Engineer: The target is the condensin complex subunit 1 C-terminal domain-containing protein of Thermococcus sp. Bubb.Bath, possibly just one domain: MDIFDVWVSCYGLEGAAPIIFANYRIGDPKIKINMAYVIEEIMRENPALLGNIVREIASMLSSPNEMDRLAALNFIAALGENSGKYVTPFLPRLLTLLYDKNELVRASVVESLAEIAANNKRFRKIIKAKLSELDDRSELVMKNVQEGLMKISLAEAAEKGESEGEGEES

The starting design is an 82-residue minibinder: SELLDEILEIADRWAERLPGADPGYFGFVASSPLRRQIARRDPEAAERFREQMEENADRLPPDASPDEVAEALRDALRRVLG

A model of the two together, with the target as the first chain:
Amino acid sequence: MDIFDVWVSCYGLEGAAPIIFANYRIGDPKIKINMAYVIEEIMRENPALLGNIVREIASMLSSPNEMDRLAALNFIAALGENSGKYVTPFLPRLLTLLYDKNELVRASVVESLAEIAANNKRFRKIIKAKLSELDDRSELVMKNVQEGLMKISLAEAAEKGESEGEGEES
Amino acid sequence: SELLDEILEIADRWAERLPGADPGYFGFVASSPLRRQIARRDPEAAERFREQMEENADRLPPDASPDEVAEALRDALRRVLG
């Protein structure tokens, strides 16, 4: 039984989440990697269990340390279909990161924005516009833009087919 | 394999741009985008990569260098995609 299982047994997953995040922040490389994967899985499966930690992760988007910005983007990307519940307060900060100094931050936020737009009609128009106008000298960034726009277009097509089907039923 | 070579190239690009980073951060920061790239083509391989990277991370010393973490990433990629 590893230490994660002990914390969950003693505190429940919701009670263990602050301990997991604290160990991610302070831990040696092994602990950071393992705790980061746990946080990422919680973000994917049930981010409500993280409580206020979601806001702390979002604040990392503004960190002067690019490693913190990249880690936050990975956690936010894991939200997937849950992103609609959490993203509104973060969206302006995410859009700012499209112009970050660090190439990997720019590439990562394109991926995160595309995931949000693919899962959420509400944000799709603004994100699609921002990605479509982006002209970055990095091949990695522009590859992610192309793939992201394709993901968004596929989501639009699927939803349009459903909507038109419903609209034709009368 | 062609997928392995493509993903290794991306991993090397990350390593070049983040030299001297905290090894724990580098390990997570680089591995998650790589896992997502693998998942686009082979979701089961992406899950095996996550599992292999957890195993490789368990073997890292507490004071692992960035090079040791990068090698753990490359080893996991080779075991899963090789």

How does it sit?

Analyst: All structures and binding effects here are computed predictions, not laboratory measurements. The binder's second helix lies across the target's helices, meeting M67, L70 and A71 with nonpolar side chains and E40, E111 and E147 with arginines. Its first helix covers target L104, and its third meets target I33 and Y37.

Engineer: What about E6K+P23K? Binder E6 has no steady contact, and P23 rests on target P29.

Analyst: The mutant comes out far behind in the prediction, with no reliable pose. Losing proline's packing or adding positive charge could be responsible.

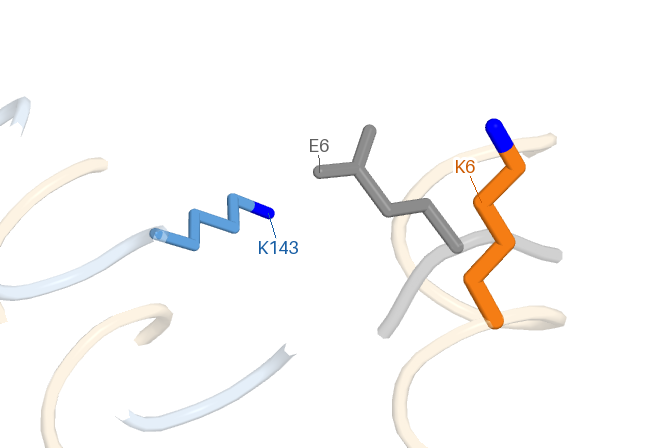
E6K overlaid on the earlier pose near target K143, with the old side chain gray, the new orange and target residues blue. Dashes in these pictures mark polar contacts in a single prediction; the text counts only contacts that most of the models share.

Engineer: And Y25E? The tyrosine touches target Y24, K32 and M67 and hydrogen-bonds to D68.

Analyst: It comes out about level, so the starting design remains the current lead. Glutamate still touches target K32 and M67 but sits near the like-charged D68. The ring seems dispensable here.

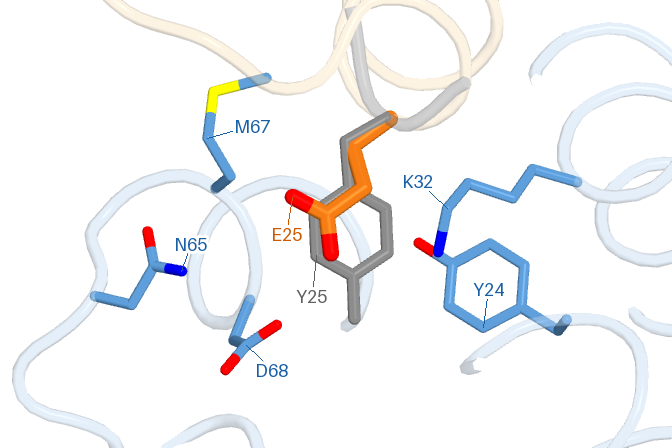
Y25E with target Y24, K32, M67 and D68.

Engineer: E6W+G24S? Binder E6 is unengaged, while G24 grazes target P29, K32 and I33.

Analyst: The prediction puts this pair behind. Tryptophan reaches target K143 and serine brushes I33, but binder L18 loses target L70, and binder S31 and M53 lose target Y37. Either substitution might shift the fit.

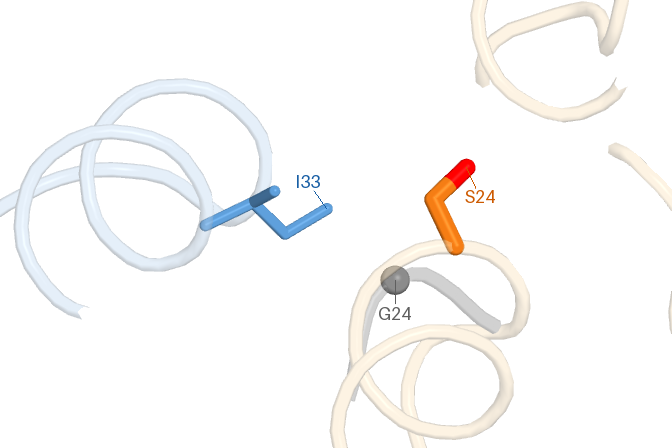
G24S with target I33, the old binder overlaid on the new pose.

Engineer: A21W enlarges a loop alanine that lies against target M67. What happens?

Analyst: It comes out behind. Tryptophan meets the same methionine, so its bulk apparently buys no new partner.

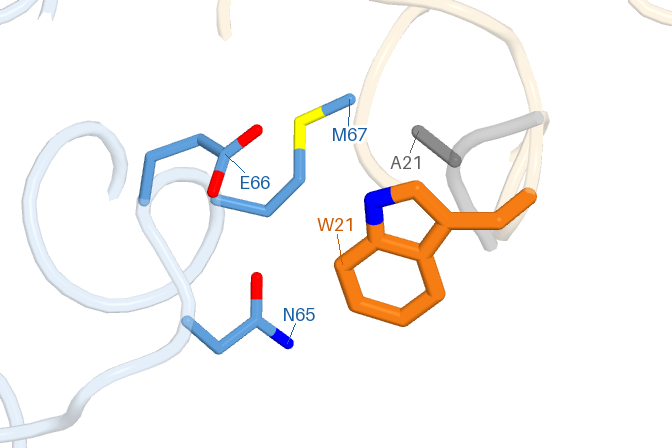
A21W with target N65, E66 and M67.

Engineer: What does E6D do at that unengaged binder position?

Analyst: The prediction is essentially unchanged. Aspartate keeps the charge and likewise finds no steady partner.

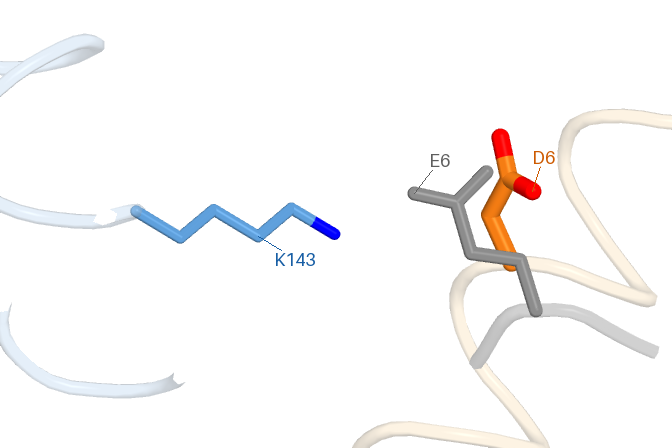
E6D with target K143.

Engineer: R36K? The arginine forms salt bridges with target E40 and E111 and a hydrogen bond with N74.

Analyst: It comes out far behind, without a dependable pose. Positive charge alone seems insufficient, perhaps because lysine cannot link several partners as arginine's broad guanidinium group does.

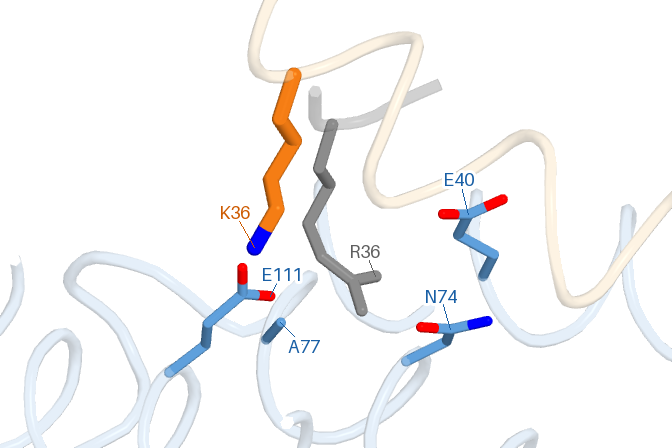
R36K with target E40, N74, A77 and E111.

Engineer: And R36Q, replacing that same bridging arginine?

Analyst: Also far behind in the prediction, with no settled pose. Glutamine can hydrogen-bond, but it is shorter and neutral, probably a poor match for the target's glutamates.

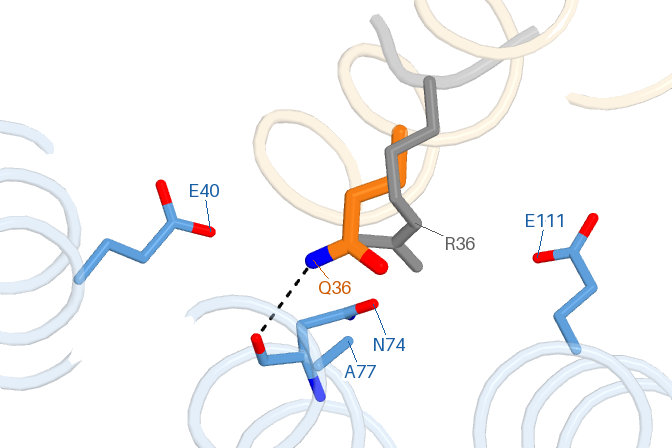
R36Q with target E40, N74, A77 and E111.

Engineer: W14L+L77F? Binder W14 covers target L70 and L104, and L77, in the fourth helix, has no lasting target contact.

Analyst: This mutant comes out behind, and its placement is uncertain. Leucine may cover the patch poorly, or phenylalanine may disturb the binder's fold.

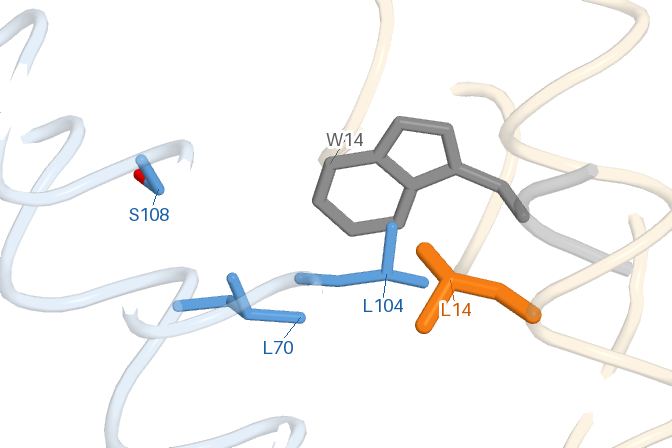
W14L with target L70, L104 and S108.

Engineer: R13F, where the first-helix arginine only skims target L140?

Analyst: About even in the prediction. The ring settles against target E103, L104 and L140, while binder L18 loses target L70, possibly canceling any gain.

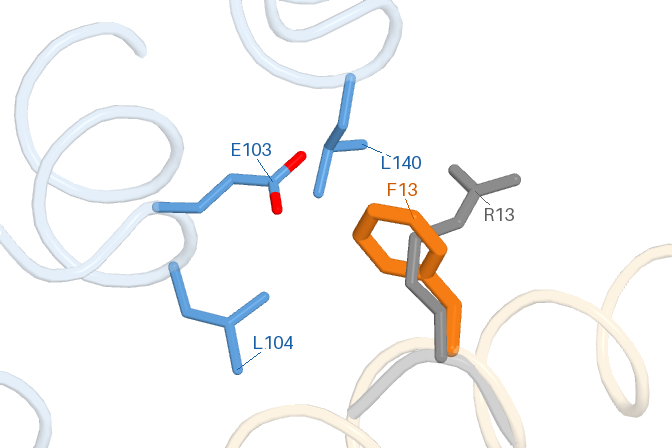
R13F with target E103, L104 and L140.

Engineer: F28L? This second-helix ring contacts target A36, A71, N74 and F75.

Analyst: It comes out behind. Leucine keeps target A36 but otherwise turns to Y24, K32 and I33, and binder Y25 loses target Y24. Leucine may disturb its neighbors without filling the ring's place.

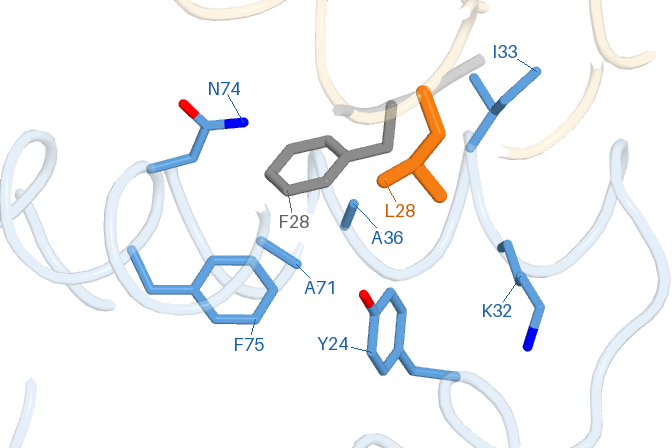
F28L with target Y24, K32, I33, A36, A71, N74 and F75.

Engineer: R17Q+M53F? Binder R17 salt-bridges to target E103 and touches L104, while M53 leans on target Y37.

Analyst: The pair comes out ahead in the prediction and becomes the current lead. Glutamine hydrogen-bonds to target E103 and keeps L104, and phenylalanine moves onto target I33. Binder Q37 also gains a hydrogen bond to target N144. The ring plausibly suits the nonpolar isoleucine, but neither substitution can take sole credit.

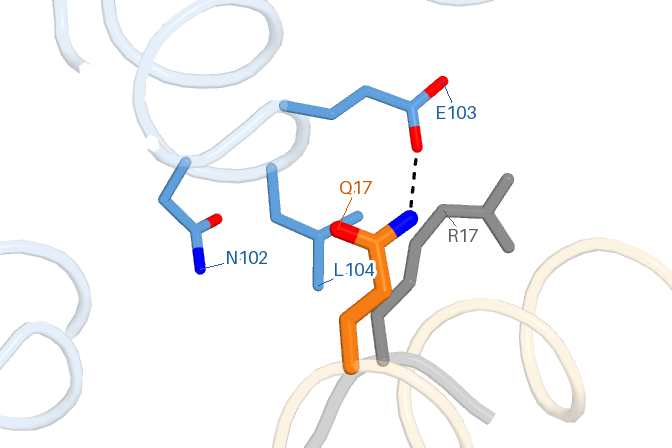
R17Q with target N102, E103 and L104.

Engineer: On that background, W14Y, changing the ring over target L70 and L104?

Analyst: It comes out ahead and joins the current lead. Tyrosine touches only target L104. Binder Y25 gains target A71, though the Q37 hydrogen bond disappears. A smaller aromatic may seat better, but the contacts offer no clear explanation.

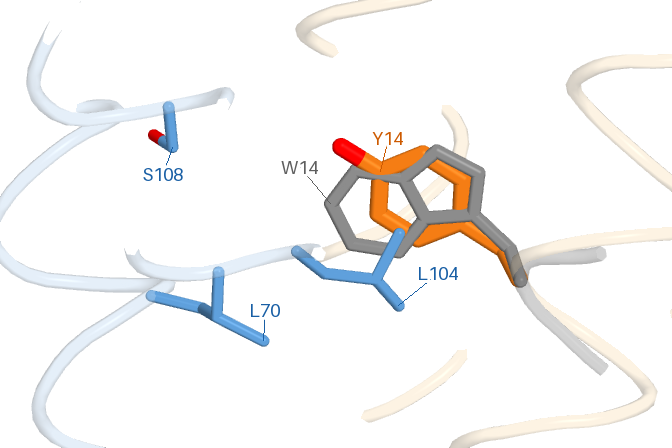
W14Y with target L70, L104 and S108.

Engineer: R13N+R36V? Binder R13 now pairs with target E103 and touches L140. Binder R36 engages target N74, A77 and E111.

Analyst: The prediction leaves it far behind, with no trustworthy pose. Both salt-bridging side chains are gone. The earlier R36 mutants make that position the likelier cause, although R13N may contribute.

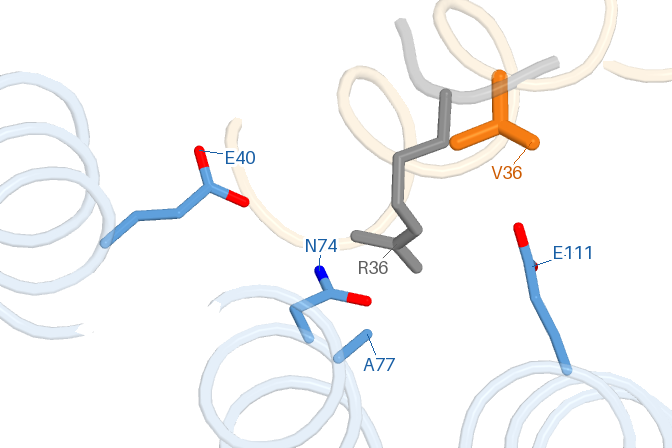
R36V with target E40, N74, A77 and E111.

Engineer: F28A? In the current lead, the ring touches target Y24, A36, E40, A71, N74 and F75, and its backbone hydrogen-bonds to N74.

Analyst: This comes out ahead and is carried forward. Alanine touches just target Y24 and I33. Binder Y25 gains a hydrogen bond to the backbone of target M67, and binder Q37 regains target N144. A very small side chain may let the helix settle in a way leucine does not, though leucine sits in an earlier background.

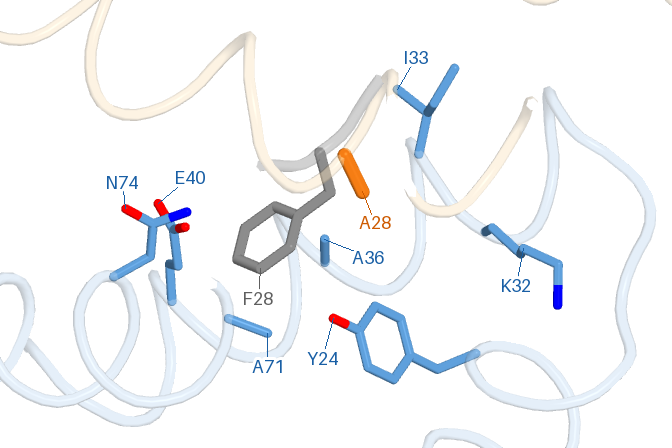
F28A with target Y24, K32, I33, A36, E40, A71 and N74.

Engineer: G24W, at the glycine that skirts target P29, K32 and I33?

Analyst: It comes out roughly level, leaving the current lead in place. Tryptophan lies against target P29, K30 and I33, but binder D22, Q37 and A57 lose contacts. The gains and losses may offset each other.

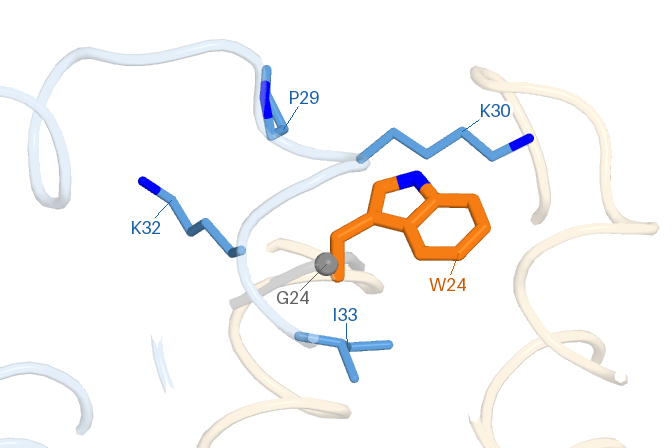
G24W with target P29, K30, K32 and I33.

Engineer: V29F? The valine nestles against target M67, L70 and A71, with a backbone hydrogen bond to N74.

Analyst: Far behind in the prediction. Phenylalanine keeps the other contacts but loses target A71, and binder Y25 loses its hydrogen bonds to target M67 and D68. The ring is probably too large for this spot.

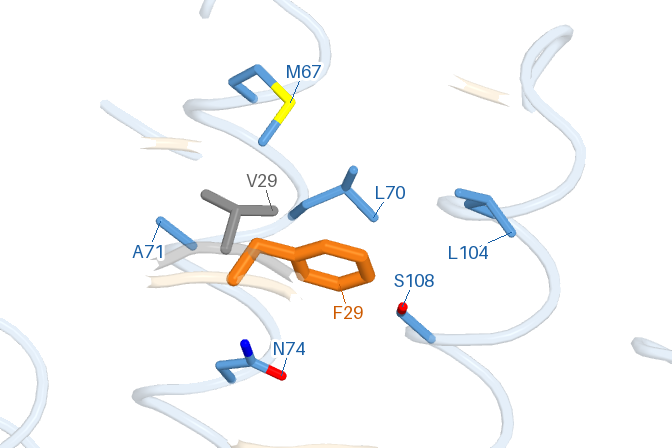
V29F with target M67, L70, A71 and N74.

Engineer: A28T+R50E? Binder A28 touches target Y24 and I33, and R50, in the third helix, lies on target Y37.

Analyst: The mutant comes out far behind. Threonine hydrogen-bonds to target Y24 and adds K32 and A36, while glutamate stays on target Y37. Binder Y25 loses its bond to the backbone of target M67. Crowding by the branched threonine or the charge reversal could be responsible.

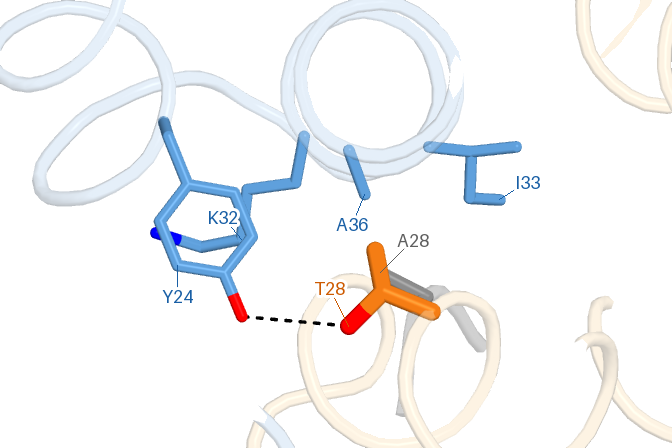
A28T with target Y24, K32, I33 and A36.

Engineer: Which design is best overall?

Analyst: The one carrying W14Y+R17Q+F28A+M53F, which comes out far ahead of the start in the prediction, with a confidently modelled interface. Its sequence is: SELLDEILEIADRYAEQLPGADPGYFGAVASSPLRRQIARRDPEAAERFREQFEENADRLPPDASPDEVAEALRDALRRVLG

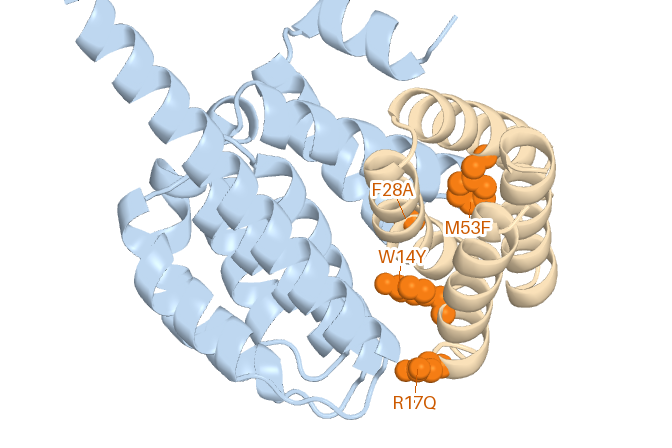
The final complex, with the target pale blue, the binder pale orange and side chains changed from the start as orange spheres.

Engineer: So what does this target want from a binder?

Analyst: The predictions favor arginine at binder position 36, beside target N74 and E111, and compact valine at 29, against target M67, L70 and A71. They also favor alanine at 28 and tyrosine at 14, over target L104. Glutamine at 17, facing target E103, and phenylalanine at 53, on target I33, are favored as a pair. Binder positions 13, 24 and 25 each tolerate a very different side chain, without predicted gain.

The predictions argue against replacing binder R36, even with lysine, and against large rings at 21 or 29 or leucine at 28. They reward fit at this interface more than sheer contact.